# Mutational analysis of a minibinder against an S24 family peptidase

The target is an S24 family peptidase from *Neisseria gonorrhoeae*.

Target sequence: THEVKDIHRPMMWSSNDPLPDDDYVFVPYLKESCFKGGAGAYEIPDYNGYRLPFGKSTLRRKGINPDNVFCCTLTGDSMEEKIAEDAAIAVDTGETAIRDGKIYAFAQDGMFRVKYLIRQPGNSVLIRSHNSGFYPDETAPLDSLSVIGRVFWWSVLD

Starting binder sequence: MKSGRELYKEAKRLAKSAKNSEEFKKVFKILDKAFKKAKKEGDAKLKIKIVEKYIEAKALEER

Predicted complex (target, then binder):
Amino acid sequence: THEVKDIHRPMMWSSNDPLPDDDYVFVPYLKESCFKGGAGAYEIPDYNGYRLPFGKSTLRRKGINPDNVFCCTLTGDSMEEKIAEDAAIAVDTGETAIRDGKIYAFAQDGMFRVKYLIRQPGNSVLIRSHNSGFYPDETAPLDSLSVIGRVFWWSVLD
Amino acid sequence: MKSGRELYKEAKRLAKSAKNSEEFKKVFKILDKAFKKAKKEGDAKLKIKIVEKYIEAKALEER
Repeated sequence: THEVKDIHRPMMWSSNDPLPDDDYVFVPYLKESCFKGGAGAYEIPDYNGYRLPFGKSTLRRKGINPDNVFCCTLTGDSMEEKIAEDAAIAVDTGETAIRDGKIYAFAQDGMFRVKYLIRQPGNSVLIRSHNSGFYPDETAPLDSLSVIGRVFWWSVLD
Repeated sequence: MKSGRELYKEAKRLAKSAKNSEEFKKVFKILDKAFKKAKKEGDAKLKIKIVEKYIEAKALEER
């Protein structure tokens, strides 16, 4: 067990609580900064995979199948101040149909990106950053993107 | 017709030998196809393996 704030190993909220795997499911954390805005020169660590816990009831309530979920670290500031640089994000790969104005992870031209997607006429998509003063809206053909899944959760670290 | 798994294995093989931007572009295109196929097949674990491979291939390209 590694330390995950106050939710991973909750020995402090009840001695009668079930074991973590009765109330939680672990999802893989992809261990490099997979959605950098620019080319990184990072070495990919030779780790076994990381995992993060999520509440089963939380995922069920949202209709998310945990088998479809992965986490990774968001790099770059294009989603500030909504999602901070270096935040952990969780992605539901079961939700790839675009719901206008939701946040998606997608691949485009060899880059993983995290942005709002809004469908547009002519089978195109508007790609919008939260940090819009510094990252203008873009438009692209929908089929130029590989939508990986919807970002449904992110962490805040002070 | 190739399955998502066959496409994934092909991309994995090509990523090992890729040396330039054009070869990596081919790797990413095959990974895109593999992901779409894995989604259609309902293979959740393969989808995540494909995302992981995409990340690894991108890191290799940047070296």

All structures and binding changes described here are computational predictions, not measurements.

## 1. p.Met1Ser and p.Arg63Gln

The first mutant alters both ends of the binder. Met1 has no stable contact with the target, and Arg63 only grazes target Tyr42 and Glu43. The predicted outcome for the pair is essentially no change in affinity.

Neither new residue settles against the target, and binder Ala44 loses contact with target Asn68. The termini probably contribute little in this design. The starting sequence remains the incumbent, the best design so far.

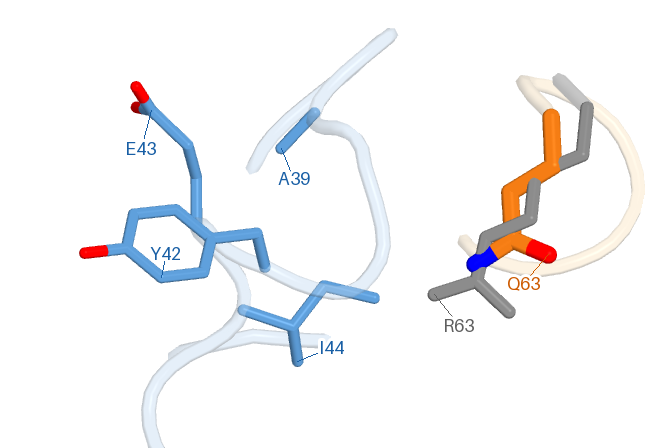
The p.Arg63Gln site, with the old side chain in gray, the new one in orange, and target Ala39, Tyr42, Glu43 and Ile44 in blue. Only one of the repeated predictions is pictured each time, with dashes for its possible hydrogen bonds; the text counts only contacts that most of the models share.

## 2. p.Glu56Ile

Glu56, in binder helix 3, rests against target Ile44. Its replacement by isoleucine is flagged as a predicted affinity gain.

Ile56 keeps the same partner, while binder Ile48 loses contact with target Pro28. A branched hydrocarbon probably suits the nonpolar target Ile44 better than a carboxylate, which is costly to shield from water. The mutant becomes the incumbent.

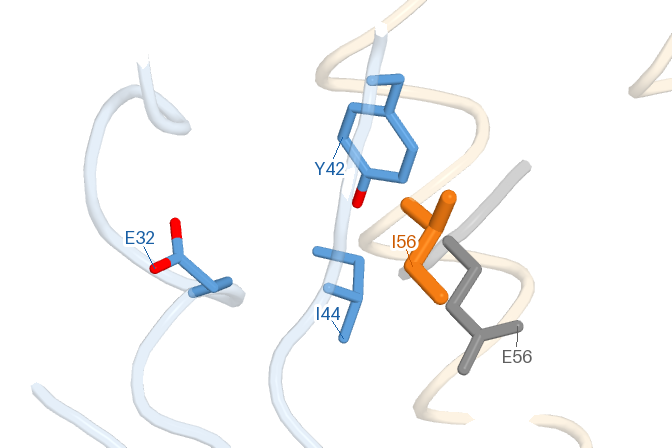
The p.Glu56Ile site with target Glu32, Tyr42 and Ile44.

## 3. p.Leu60Arg

Leu60 lies near the end of binder helix 3 and has no persistent target partner. Placed in the incumbent, p.Leu60Arg shifts predicted binding unfavorably.

Arg60 finds no partner either, and binder Val51 no longer meets target Ile148. The local contacts do not explain the loss. Leucine is retained.

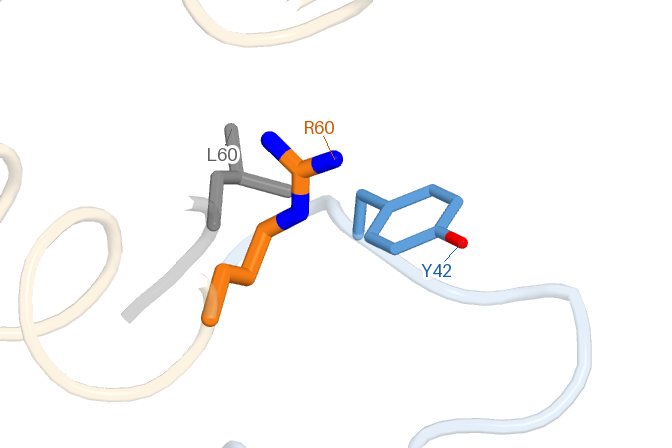
The p.Leu60Arg site with target Tyr42.

## 4. p.Lys47Ser

Lys47, in binder helix 3, hydrogen bonds to target Asn68 and Thr93, including the Thr93 backbone, and also lies against that threonine. If p.Lys47Ser is introduced, the incumbent is expected to remain the better binder by far.

Ser47 makes no stable contact, and the binder shifts position. Its Lys12 forms a salt bridge with target Asp46, and its Ala15 and Phe24 reach target Ile44 and Tyr42, but hydrogen bonds to target Thr96 and Gly110 disappear. Serine is probably too short to replace lysine as a polar anchor, and the mutation is dropped.

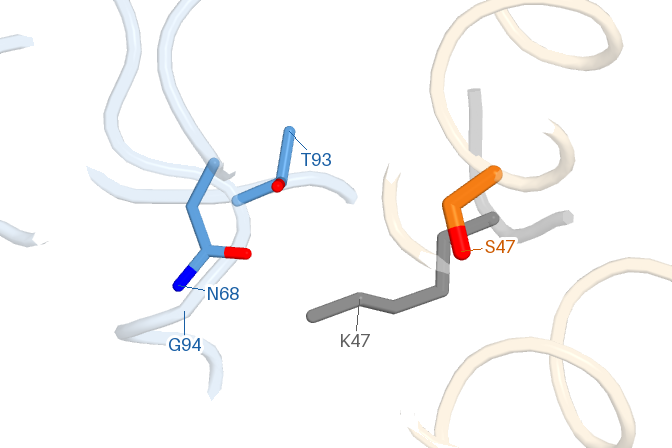
The p.Lys47Ser site with target Asn68, Thr93 and Gly94.

## 5. p.Phe28Tyr

Phe28, in binder helix 2, sits against target Gly110. In the model, the p.Phe28Tyr mutant behaves as a binder roughly equivalent to the incumbent.

Tyr28 preserves the contact, although the binder shifts and its Ile48 reaches target Leu30. Either ring seems able to cover the glycine, with no evident benefit from the hydroxyl. Phe28 stays.

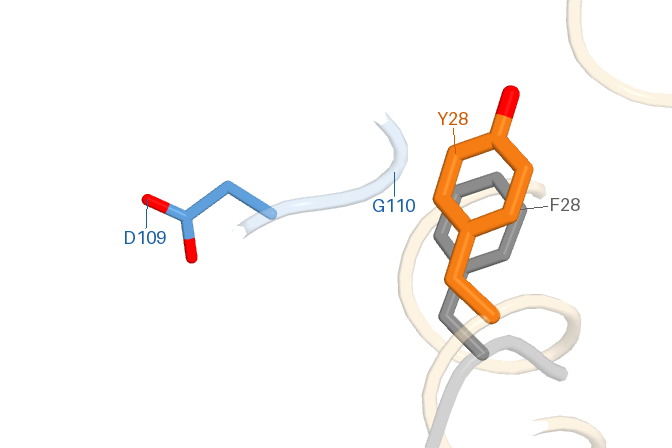
The p.Phe28Tyr site with target Asp109 and Gly110.

## 6. p.Asp32Asn and p.Leu60Phe

In the incumbent, Asp32 of helix 2 lightly brushes target Ala107 and Ser146, while Leu60 has no stable partner. The sequence containing both mutations is predicted to bind far more loosely.

The model cannot place this mutant reliably on the target, so there are no new contacts to interpret. This comparison does not separate the two mutations, and neither is carried forward.

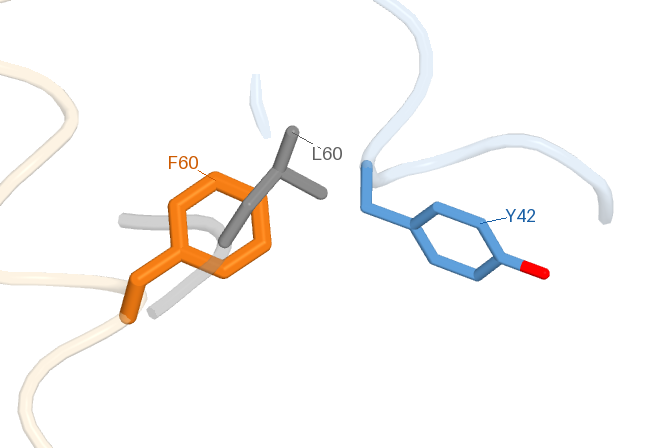
The p.Leu60Phe site with target Tyr42.

## 7. p.Phe35Ile

Binder Phe35, in helix 2, leans on target Ile148. The predicted outcome for p.Phe35Ile is a large loss of affinity.

Ile35 still touches Ile148, and binder Ile48 gains target Leu30. However, binder Lys39 and Lys47 lose their respective hydrogen bonds to target Thr96 and Asn68, and binder Ala44 leaves target Asp67. The larger, flatter phenyl ring may set the spacing these neighboring contacts need. The incumbent stands.

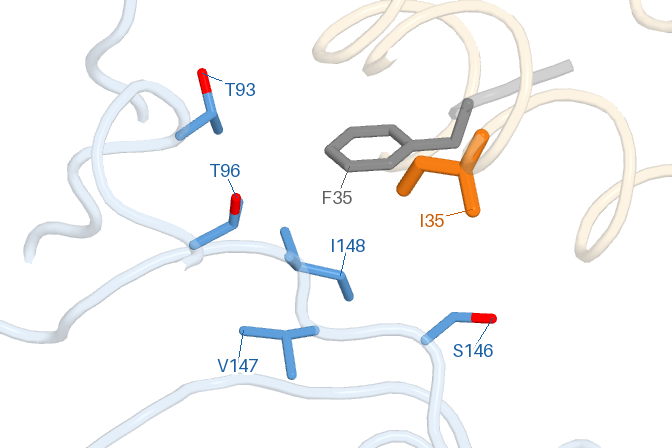
The p.Phe35Ile site with target Thr93, Thr96, Ser146, Val147 and Ile148.

## 8. p.Asp32Arg

Binder Asp32, in marginal contact with target Ala107 and Ser146, now changes alone. The mutation is flagged as a large predicted affinity loss.

No dependable bound arrangement emerges. Arginine may be too long to fit beside these small target residues, although the charge reversal could also matter. The mutant is set aside.

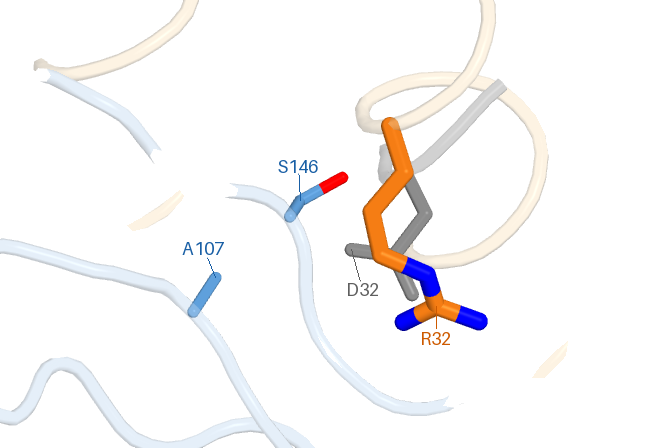
The p.Asp32Arg site with target Ala107 and Ser146.

## 9. p.Val51Ile

Val51, in binder helix 3, nestles among target Leu30, Phe70 and Ile148. Introduced into the incumbent, p.Val51Ile moves computed binding in an unfavorable direction.

Ile51 keeps these partners and binder Ile48 gains target Leu30, but binder Lys47 no longer lies against target Thr93. Valine may already fill this hydrophobic site, so that an extra carbon disturbs the surrounding fit. Val51 is kept.

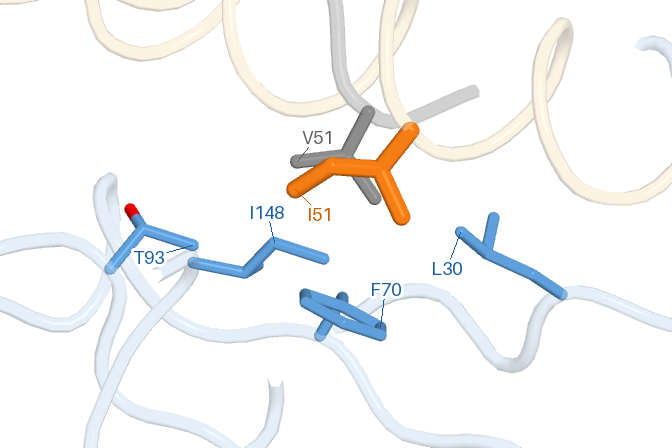
The p.Val51Ile site with target Leu30, Phe70, Thr93 and Ile148.

## 10. p.Ile55Arg

Ile55, in binder helix 3, contacts target Ser33. If arginine takes its place, the incumbent is predicted to be much the stronger binder.

The mutant has no trustworthy placement on the target. Nonpolar target residues such as Leu30 and Phe35 lie nearby, and a long, charged side chain is probably hard to bury among them. The mutation is discarded.

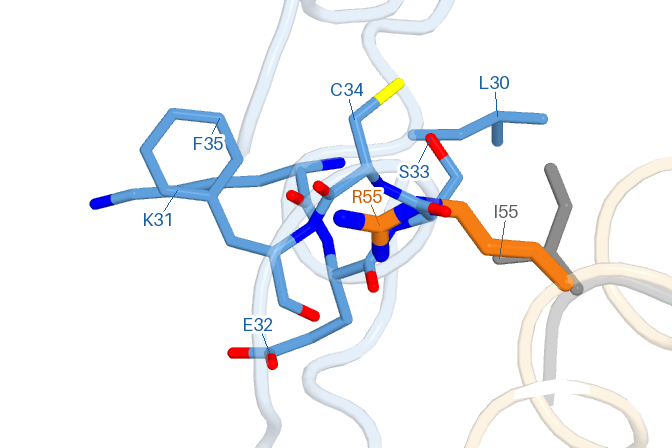
The p.Ile55Arg mutant laid onto the earlier design's pose, with target Leu30 through Phe35.

## 11. p.Tyr54Phe

Tyr54, in binder helix 3, covers target Ala107 and Gly110. The p.Tyr54Phe mutant is modelled as a binder about equal to the incumbent.

Phe54 keeps those contacts and adds target Met111 and Phe112. Binder Asp32 gains a hydrogen bond to target Ser146 and binder Lys53 a salt bridge to target Asp46, while binder Val51 loses target Ile148. The hydroxyl appears dispensable, yet the added contacts bring no net advantage. Tyr54 remains.

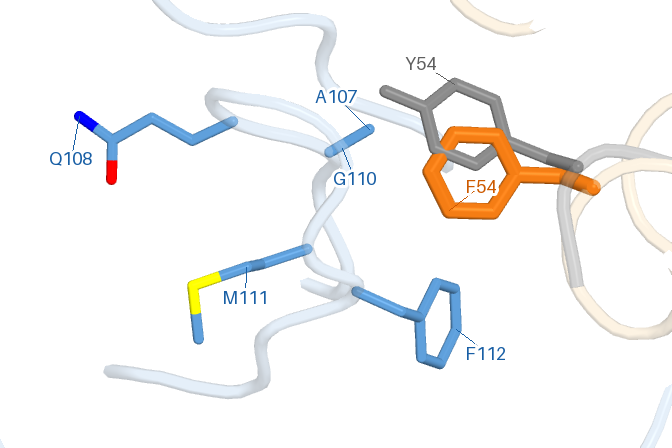
The p.Tyr54Phe site with target Ala107, Gly110, Met111 and Phe112.

## 12. p.Ile48Val

Ile48, in binder helix 3, fits against target Asn68 and Phe70. The sequence containing p.Ile48Val is expected to bind much more weakly.

Val48 only skims these residues and their neighbors. Binder Lys47 also loses a hydrogen bond to target Thr93, and binder Val51 parts from target Ile148. Removing a single carbon probably leaves the site underfilled and loosens the adjacent contacts. The incumbent keeps Ile48.

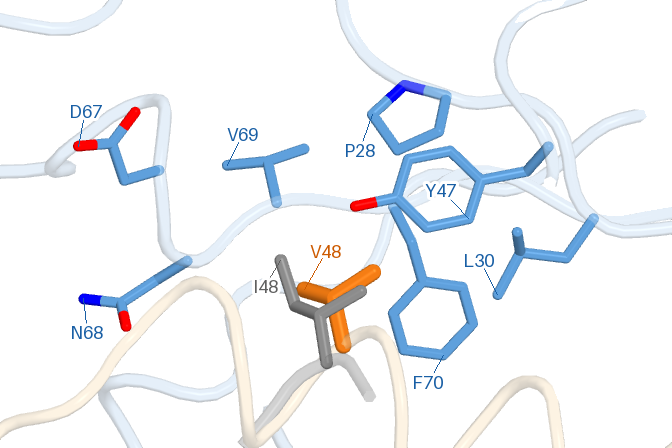
The p.Ile48Val site with target Pro28, Leu30, Asp67, Asn68, Val69 and Phe70.

## 13. p.Phe35Ile and p.Tyr54Val

This mutant replaces two binder aromatics: Phe35, which meets target Ile148, and Tyr54, which meets target Ala107 and Gly110. The predicted outcome for the pair is a large loss of affinity.

The bound geometry is too uncertain to interpret. Because p.Phe35Ile is already very damaging alone, the result says little about valine at position 54. Both rings are retained.

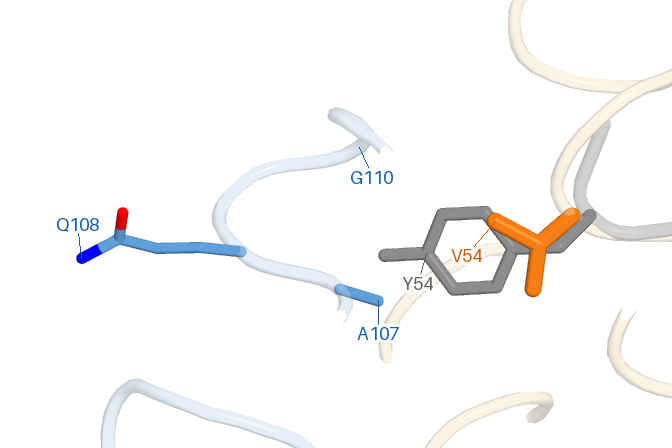
The p.Tyr54Val site with target Ala107, Gln108 and Gly110.

## 14. p.Arg63Gln

The binder's terminal Arg63 has no lasting target contact in the incumbent. Its mutation to glutamine, this time alone, is flagged as about neutral for predicted affinity.

Gln63 makes only glancing contact with target Gly37. As in the first mutant, exchanging one polar side chain for another at this loop position seems to matter little. The incumbent is unchanged.

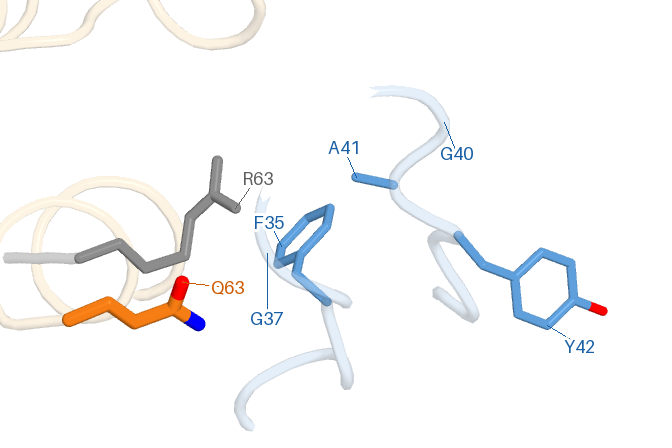
The p.Arg63Gln site with target Phe35, Gly37, Gly40, Ala41 and Tyr42.

## 15. p.Asp32Ile and p.Glu52Phe

Two acidic binder residues change together. Asp32 grazes target Ala107 and Ser146, and Glu52, in helix 3, lies against target Leu30 and Tyr47. Placed in the incumbent, the pair produces a large favorable shift in predicted binding.

Ile32 settles on target Ser146, and Phe52 spans target Pro28, Tyr29, Leu30, Tyr47 and Phe70. Binder Ile48 regains target Pro28, while binder Tyr54 reaches target Met111 and hydrogen bonds to the Gly110 backbone. Binder Lys58 loses its own bond to that backbone, and some packing on target Asn68 and Thr93 lapses.

A phenyl ring plausibly suits this aromatic, nonpolar patch better than a carboxylate, but neither mutation is tested alone, so the credit belongs to the pair. The mutant becomes the incumbent.

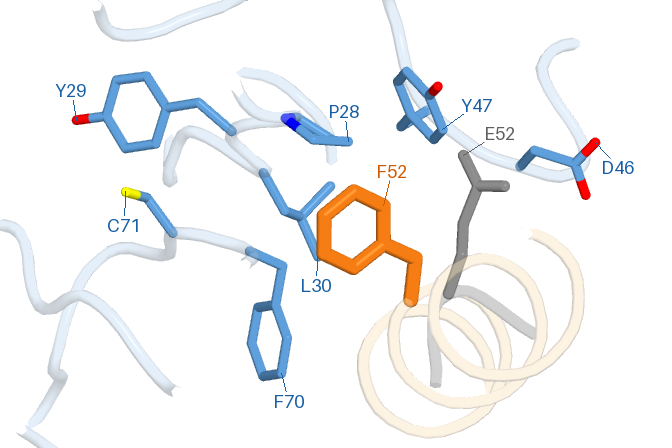
The p.Glu52Phe site with target Pro28, Tyr29, Leu30, Tyr47 and Phe70.

## 16. p.Lys53Leu and p.Ile55Met

In binder helix 3, Lys53 hydrogen bonds to the backbone of target Pro45, and Ile55 now touches target Leu30, Phe35 and Phe112. If both mutations go ahead, the incumbent is expected to be roughly matched as a binder.

Leu53 trades the hydrogen bond for contact with target Ile44, and Met55 meets target Leu30, Cys72 and Phe112. Binder Lys12 and Lys16 also reach target Ile44, while binder Ile56 loses target Leu30. These exchanges may simply offset one another. Neither mutation is adopted.

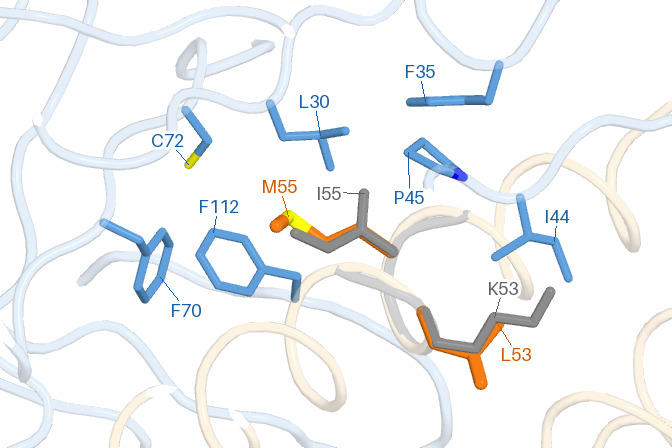
The p.Ile55Met and p.Lys53Leu sites with target Leu30, Phe35, Ile44, Pro45, Cys72 and Phe112.

## 17. p.Leu60Phe

Binder Leu60 still lacks a consistent target partner. The single p.Leu60Phe mutant behaves in the model as a binder on a par with the incumbent.

Phe60 lies along the target loop from Ala41 to Pro45, and binder Ile56 gains target Tyr47. Covering a possibly mobile loop may yield little net benefit. This tolerance points to p.Asp32Asn as the liability in mutant 6, although the background differs. Leu60 stays.

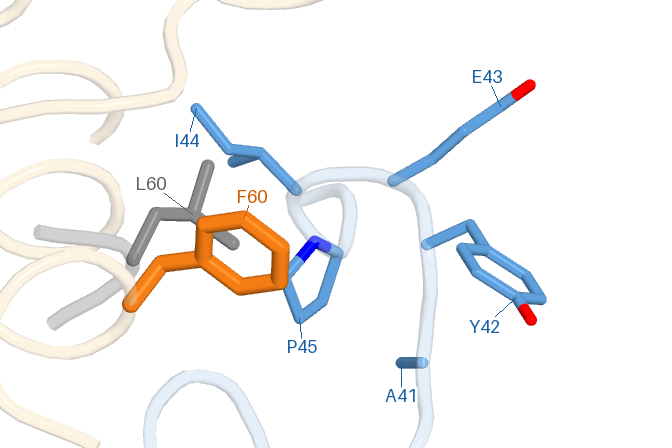
The p.Leu60Phe site with target Ala41 through Pro45.

## 18. p.Ala59Lys

Ala59, in binder helix 3, touches target Phe35. The sequence containing p.Ala59Lys is predicted to bind more tightly.

Lys59 forms a salt bridge with target Glu32 in place of that small nonpolar contact. No other contact changes, so the gain probably comes from a positive side chain long enough to reach the acidic loop residue. The mutant becomes the incumbent.

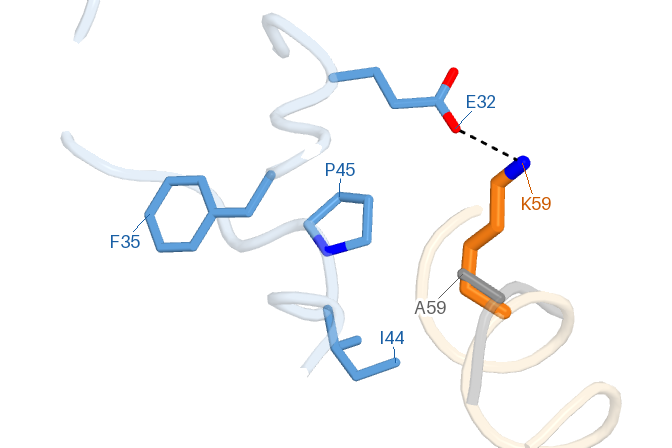
The p.Ala59Lys site with target Glu32, Phe35, Ile44 and Pro45.

## 19. p.Arg63Ile

Binder Arg63 remains without a stable target contact. The predicted outcome for p.Arg63Ile is a loss of affinity.

Ile63 rests on target Tyr42, while binder Lys39 loses its packing against target Thr96. Since glutamine is tolerated here, the terminus may prefer a polar residue, but the contacts offer no clear explanation. Arg63 is retained.

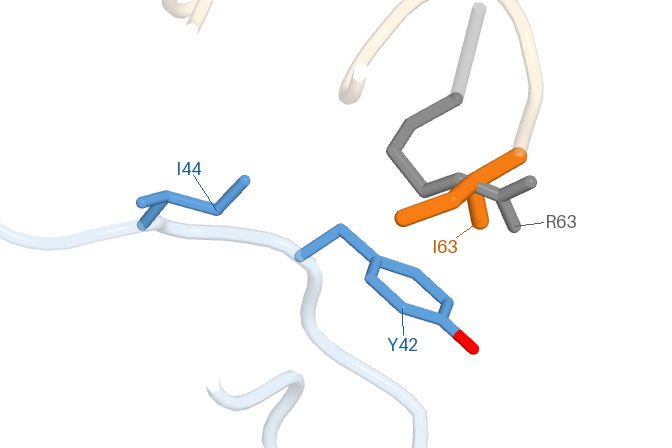
The p.Arg63Ile site with target Tyr42 and Ile44.

## Final design and target preferences

The best design overall is mutant 18, which carries p.Asp32Ile, p.Glu52Phe, p.Glu56Ile and p.Ala59Lys. It is predicted to bind far better than the starting design, and its interface is modelled with confidence.

Final binder sequence: MKSGRELYKEAKRLAKSAKNSEEFKKVFKILIKAFKKAKKEGDAKLKIKIVFKYIIAKKLEER

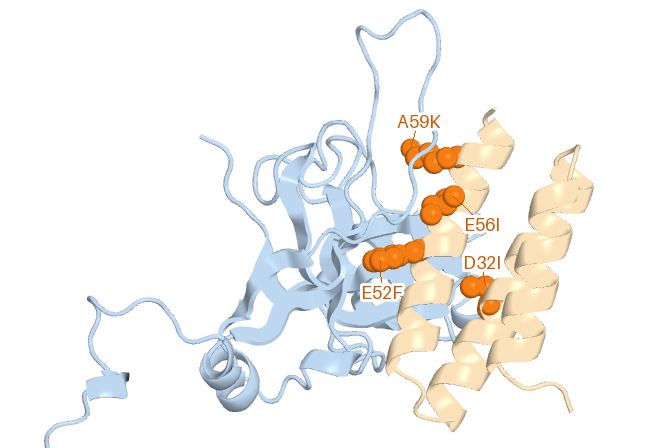
The whole final complex, with the target in pale blue, the binder in pale orange and the side chains that differ from the start as orange spheres.

The predictions favor a closely fitted hydrophobic face on binder helix 3. Ile48, Val51, Phe52 and Ile55 together cover target Pro28, Leu30, Tyr47, Phe70, Phe112 and Ile148, and binder Ile56 extends that face to target Ile44. Nonpolar residues are preferred to the original acids at binder position 56 and, as a pair, at 32 and 52. Aromatic rings flank this face: binder Phe35 on target Ile148, and either phenylalanine or tyrosine at binder positions 28 and 54, over target Gly110.

At the polar margins, the predictions favor lysine's reach. Binder Lys47 hydrogen bonds to target Asn68 and Thr93, and binder Lys59 pairs with target Glu32. Binder Lys39 bonds to target Thr96, although no mutant tests it directly.

The binder changes that the predictions disfavor are shortening Lys47 or Ile48, enlarging Val51, placing isoleucine at 35 or 63, and placing arginine at 32, 55 or 60. Extra contact with the loop around target Tyr42, from binder position 60 or 63, brings no predicted gain. Matching side-chain size and polarity to each site appears to matter more than touching more of the target.